User: What surface does this minibinder cover on its target, a DUF2057 domain-containing protein from Shewanella?

Target: MRTTLFSKILVGASFIISTMTISMTTTAATLKGTETLNVVSINGQAIKTIKPVQLPEGKVLVEVRYQDLFSYRADDNGTWIKSEPLFFILDVATQSDYQISTPELASEADAKRFINNPRIQLSVDGTTPQLLALQNNRQLMAGLLLSHAAK

Starting binder: NEAEEEEEEIFRKILRLMAGIEILDELEKEAGDDEEARRIIRKMKSELRKELLKYVAKFLRLMDSQ

Computed backbone of the complex, before any changes:
Amino acid sequence: MRTTLFSKILVGASFIISTMTISMTTTAATLKGTETLNVVSINGQAIKTIKPVQLPEGKVLVEVRYQDLFSYRADDNGTWIKSEPLFFILDVATQSDYQISTPELASEADAKRFINNPRIQLSVDGTTPQLLALQNNRQLMAGLLLSHAAK
Amino acid sequence: NEAEEEEEEIFRKILRLMAGIEILDELEKEAGDDEEARRIIRKMKSELRKELLKYVAKFLRLMDSQ
């Protein structure tokens, strides 16, 4: 009850500030990956930073890549385990913050198993993550061809 | 209608880009040890793949709107 009242007060104060930033409230959501799960492109537009990426509203094609360095010795180079490009479609709501991550992958064997059947965690606004299957390029194109043929 | 014509046009563009990438794949195999040719071909494939994904994204949004 009382938190609802404080929420209304906070919304009111934010509204006053927001009137000077109305254009910012029409900005779509953000997407953030991790050091091992990088966002590579959004709707085919390359992403060159690890900072949260602005997303348009609606269906968005997200390209990611998994990579991690595994070392069993004091060897600076170690062994890189890298995935092919992987994709998912995200239904983006305005003003939402999306975060993606892998499950914990502690070994090369874990990483290789992940790459063979990639499933990531998706969190919206800090909520409990949901599992999301990724598609490789072949699976993405096959799905597109099948969808067109169904018409 | 115009939406169906646009969707079909985008789909044809997607098919052409896929075919172009396949041709570049074959050219890369034929380049053998010519590292400069392979580098150029890989860069061309990268540009076509970026363009392909842009059209795939457009196609997905059009399908959803119908």

Model: Its two helices cover a target helix bearing Met141, Leu144, Leu145 and His148, neighboring strands bearing Leu61, Phe87 and Ile89, and a loop around Gly44. All structures and binding changes here are computed predictions, not measurements.

User: Say we engineer L52F into the binder. Gain, loss, or no real change in predicted binding?

Model: A loss. Leucine and phenylalanine both rest against target Met141, but binder Val56 loses its contact with that methionine while binder Ile14 gains one. The ring may disturb the local fit. The starting binder stays.

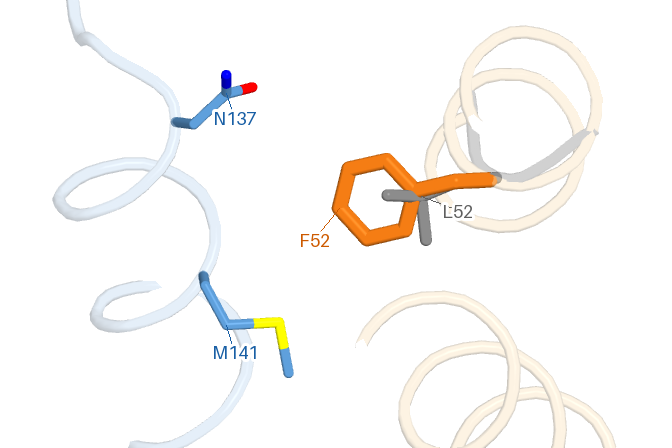
L52F beside target Asn137 and Met141, with the old side chain gray, the new one orange and target residues blue. Dashes in these pictures mark polar contacts in a single prediction; the text counts only contacts that most of the models share.

User: Is L60S a predicted upgrade or downgrade?

Model: A large downgrade. Binder Leu60 lies against target Ile89, and with serine the binder cannot be placed reliably. A small polar group probably covers this greasy spot poorly.

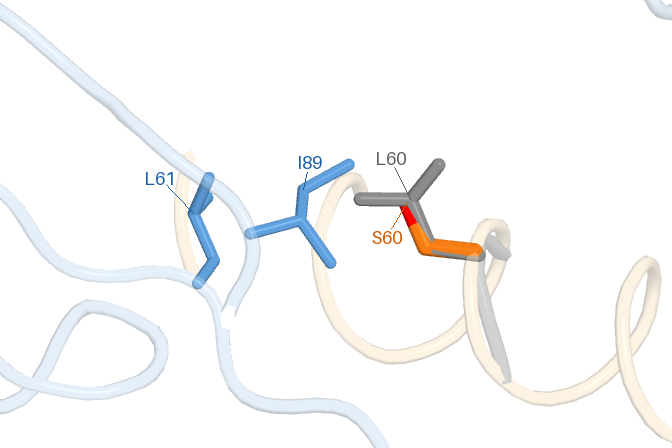
L60S overlaid on the earlier pose, near target Leu61 and Ile89.

User: Is F11V/K54R/K58E expected to bind less or more avidly than the best design so far?

Model: Far less avidly. Binder Phe11 originally touches target Leu144, Leu145 and His148, binder Lys54 meets target Gly44, and binder Lys58 has no steady partner. The variant has no dependable pose, and no single substitution can be blamed.

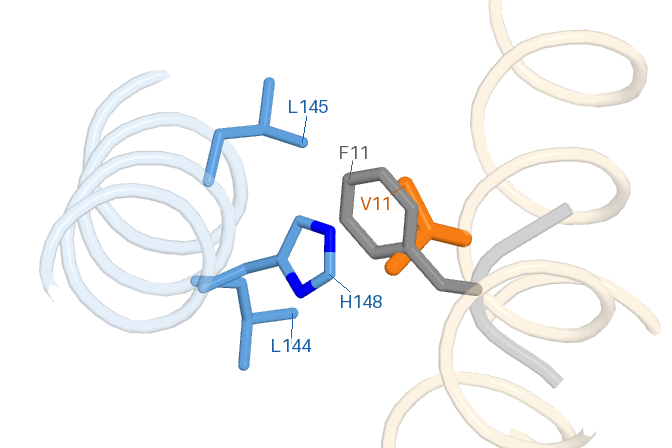
F11V with target Leu144, Leu145 and His148.

User: Say we introduce K50M. Predicted gain, loss, or no real change?

Model: A gain, making this the best design so far. The lysine only grazes target Gly44, whereas methionine settles against target Ala46. A flexible, uncharged chain seems to suit this loop better.

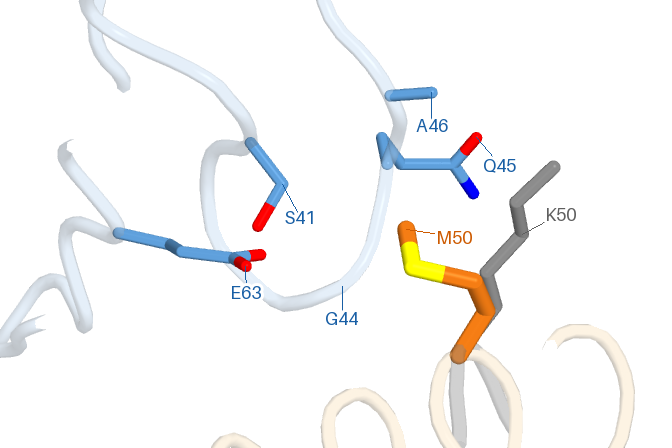
K50M with target Ser41, Gly44, Gln45, Ala46 and Glu63.

User: On that design, is R61H/D64Q/Q66Y an upgrade or a downgrade?

Model: A predicted downgrade. Binder position 61 gives up hydrogen bonds to the backbone of target Glu57 and Lys59. Binder Gln64 still touches that lysine but cannot form aspartate's salt bridge, and position 66 loses its hydrogen bond to target Lys151. The pose also shifts, so these polar links may together hold the binder's end in place.

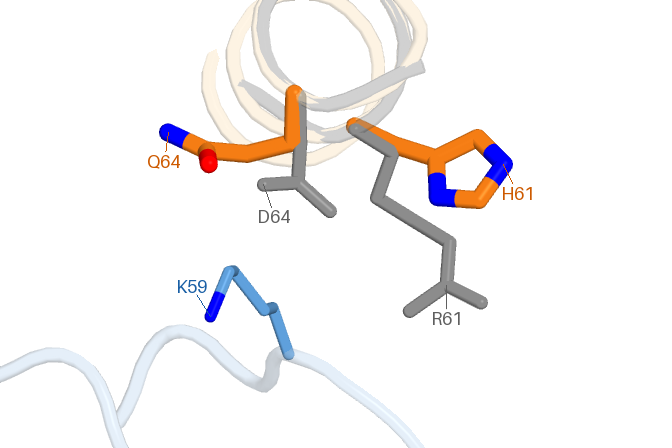
R61H and D64Q around target Lys59.

User: Should F59T bind less or more avidly than the best design so far?

Model: About equally avidly, by prediction, so it is not kept. Binder Phe59 leans on target Leu144 and His148, while threonine finds no steady partner, and contacts with target Lys151 also disappear. The contacts do not explain why this costs so little.

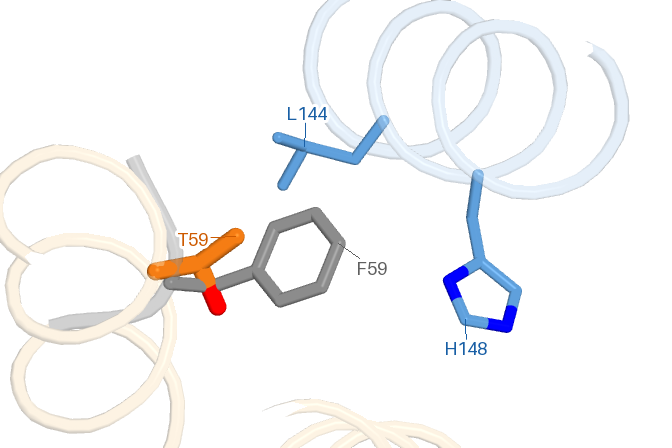
F59T beside target Leu144 and His148.

User: Say we use F59Y instead. Gain, loss, or no real change?

Model: A predicted gain, and it is carried forward. Tyrosine preserves the ring's contacts with target Leu144 and His148 and adds a hydrogen bond to the histidine, a plausible source of the benefit.

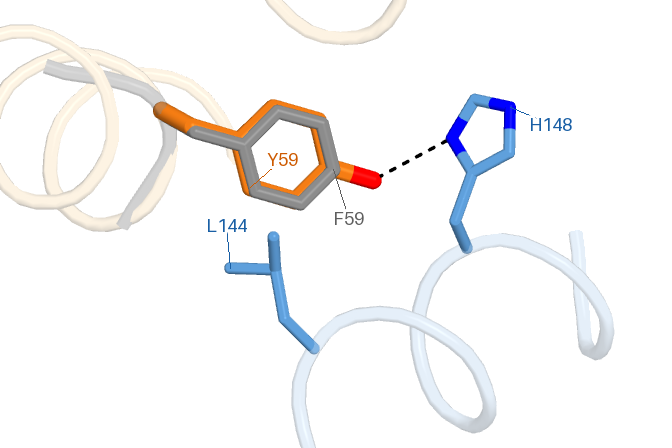
F59Y beside target Leu144 and His148.

User: From there, is Y59K an upgrade or a downgrade?

Model: Neither; a predicted sideways move, so tyrosine stays. Lysine also reaches target Leu144 and hydrogen-bonds to His148, suggesting that a long side chain with a polar tip can stand in for the ring. Other contacts change too: binder Arg49 gains a salt bridge to target Glu63, while binder Arg61 loses its bonds to the target backbone.

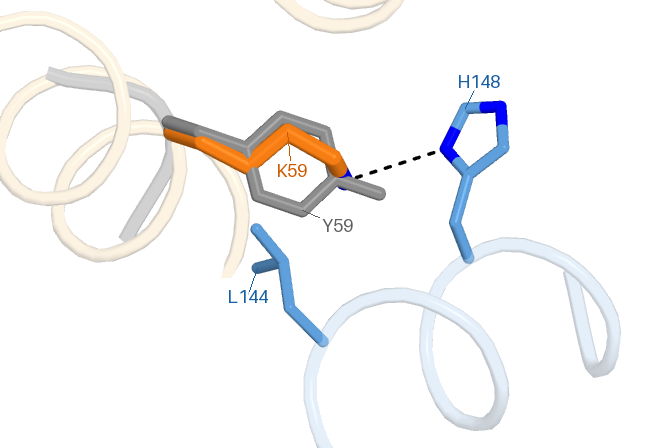
Y59K beside target Leu144 and His148.

User: Is F11V alone expected to bind less or more avidly than the best design so far?

Model: More avidly, and it is kept. Valine retains contact with target His148 but gives up Leu144 and Leu145, while binder Tyr59 moves its hydrogen bond to that histidine's backbone. Less bulk may let the helices settle differently. The earlier loss involving F11V therefore probably reflects its companion substitutions or the different background.

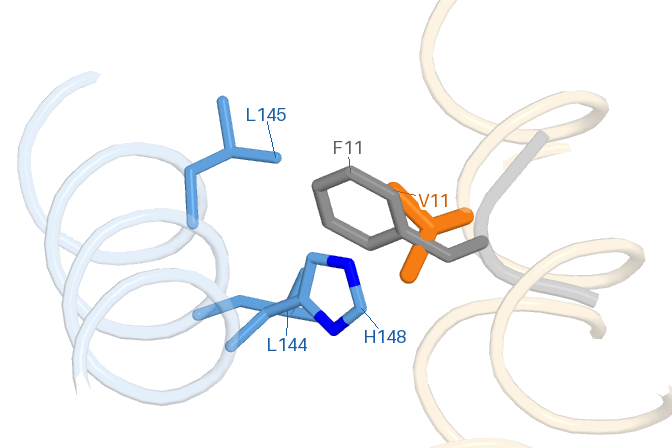
F11V with target Leu144, Leu145 and His148.

User: Say we engineer in L53N. Gain, loss, or no real change?

Model: A large predicted loss. Binder Leu53 nestles against target Leu61 and Phe87, and asparagine leaves no trustworthy pose. The two are similar in size, so the likely problem is burying an amide against side chains that cannot hydrogen-bond with it.

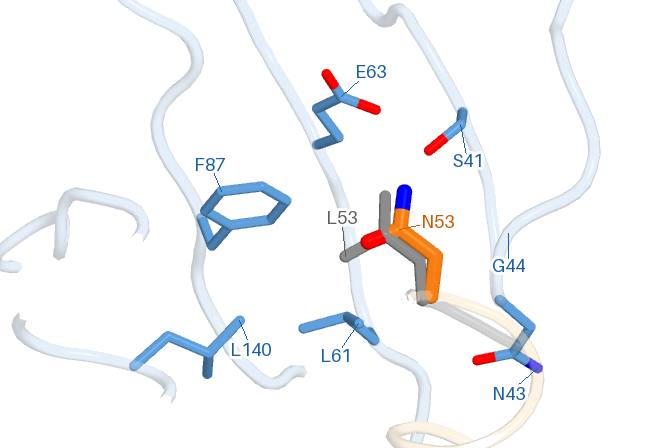
L53N overlaid on the earlier pose, among target Ser41, Asn43, Gly44, Leu61, Glu63, Phe87 and Leu140.

User: Is V11Y/M18F/Y59M an upgrade or a downgrade?

Model: A large predicted downgrade. Binder Tyr11 reaches target Leu145 as well as His148, and binder Phe18 keeps methionine's contact with target Met141. Binder Met59 still meets target Leu144 but loses the bond to the backbone of His148, a residue that binder Glu7 also releases. Added bulk and lost hydrogen bonds could both contribute, but their effects cannot be separated.

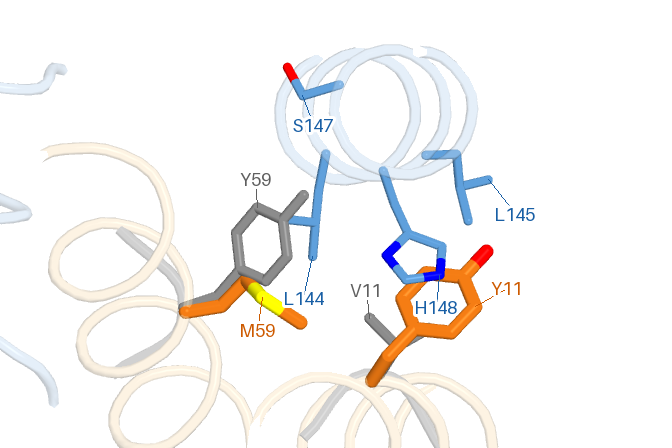
Y59M and V11Y with target Leu144, Leu145, Ser147 and His148.

User: Would E7A/E8D/D64A bind less or more avidly than the best design so far?

Model: About equally avidly, as modelled, so it is set aside. The alanines remove salt bridges to target Lys151 and Lys59 and a hydrogen bond to His148, while binder Asp8 preserves glutamate's bond to that histidine. Those salt bridges may add little, perhaps because water competes for the charges.

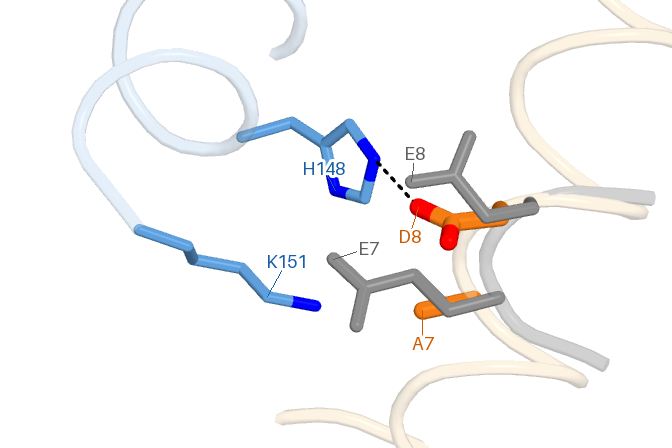
E7A and E8D near target His148 and Lys151.

User: Say we make E28D. Gain, loss, or no real change?

Model: No real change is predicted, and glutamate stays. Neither acid makes steady contact with the target, so shortening it plausibly matters little, although binder Met18 picks up target Leu145.

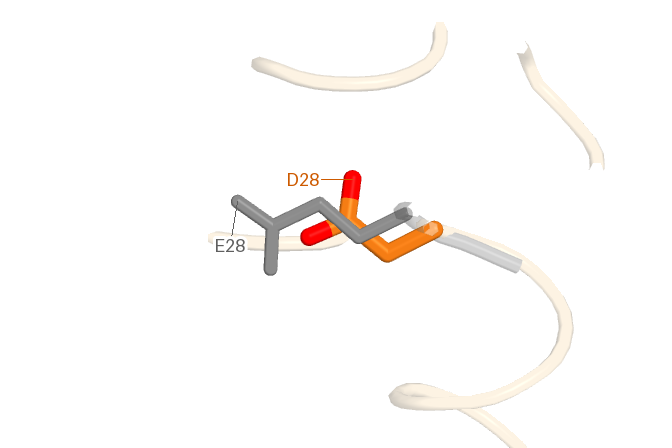
E28D, with no target residue close enough to draw.

User: Is E8Q an upgrade or a downgrade?

Model: A predicted downgrade. Binder Glu8 hydrogen-bonds to target His148, which glutamine merely brushes. Since the shorter aspartate keeps that bond, the carboxylate appears to matter more than length.

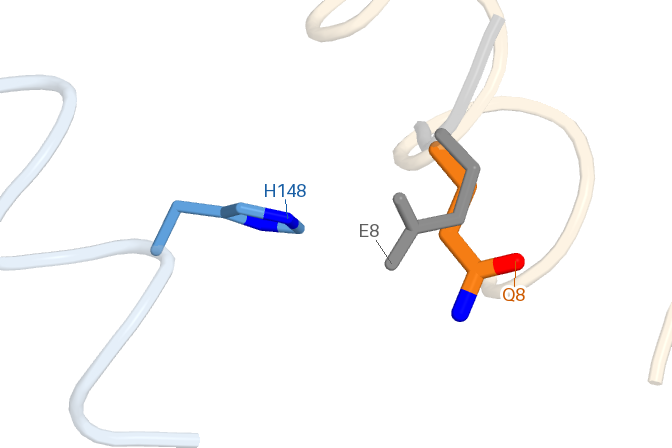
E8Q beside target His148.

User: Is V56I expected to bind less or more avidly?

Model: Less avidly. Valine and isoleucine both sit among target Leu61, Leu140, Met141 and Leu144. The contacts alone do not explain the loss, but this hollow may be too snug for an extra carbon.

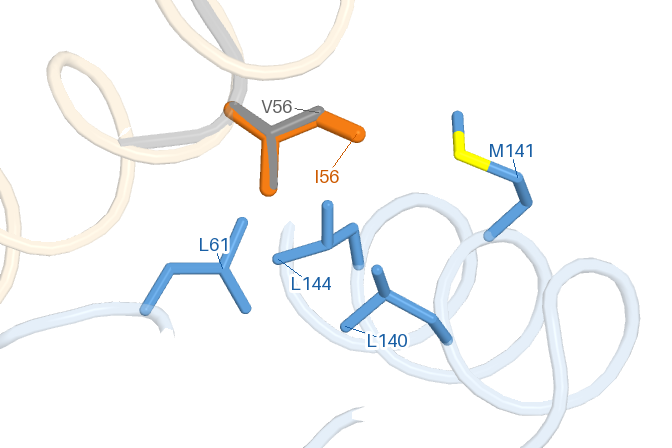
V56I among target Leu61, Leu140, Met141 and Leu144.

User: Say we put V56M there. Gain, loss, or no real change?

Model: A large predicted loss, so valine stays. Methionine keeps the contacts along the target helix but loses target Leu61, and binder Glu8 and Tyr59 lose their hydrogen bonds to target His148. This also suggests limited room, with a longer chain unsettling the surrounding interface.

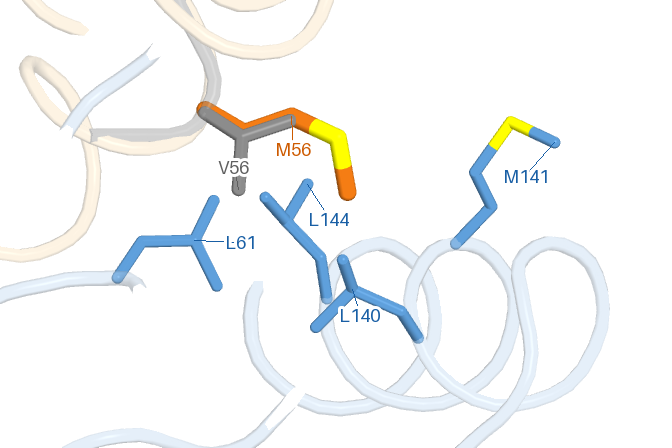
V56M among target Leu61, Leu140, Met141 and Leu144.

User: Is E8D/R49Q/M63R an upgrade or a downgrade?

Model: A predicted upgrade, and all three are kept. Binder Asp8 maintains the bond to target His148, although binder Glu7 lets go of that residue. Binder Gln49 hydrogen-bonds to target Asn137, where arginine has no steady partner. Binder Arg63 bonds to target Ser147 and lies along Lys151, which methionine only skims. The new polar links may help, but no substitution earns the credit alone.

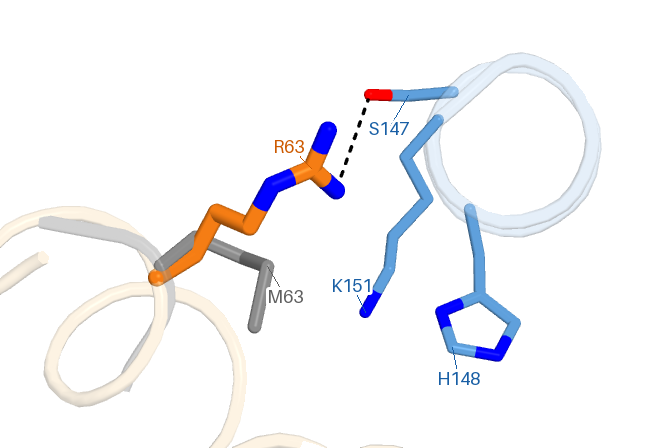
M63R with target Ser147, His148 and Lys151.

User: Which design is best overall?

Model: The one carrying E8D/F11V/R49Q/K50M/F59Y/M63R. It is predicted to bind far better than the start, with a confidently modelled interface.

Its sequence: NEAEEEEDEIVRKILRLMAGIEILDELEKEAGDDEEARRIIRKMKSELQMELLKYVAKYLRLRDSQ

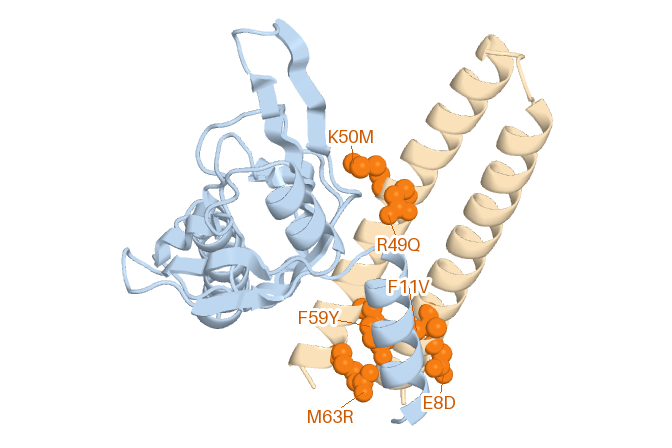
The final complex, with the target pale blue, the binder pale orange and side chains that differ from the start as orange spheres.

User: What does this target want from a binder?

Model: The predictions favor a closely fitted hydrophobic core: binder Leu53 against target Leu61 and Phe87, binder Leu60 against target Ile89, and a compact valine at 56 between the target's strand and helix. Leucine at binder position 52 suits target Met141, and methionine at 50 suits the loop around target Ala46.

Around target His148, they favor an acid at binder position 8, a small valine at 11, and a long hydrogen-bonding side chain such as tyrosine or lysine at 59. Binder Gln49 and Arg63 are supported only as part of a group, as is retaining Arg61, Asp64 and Gln66.

They disfavor small polar residues at binder positions 53 and 60, extra bulk at 52 and 56, and a neutral amide at 8.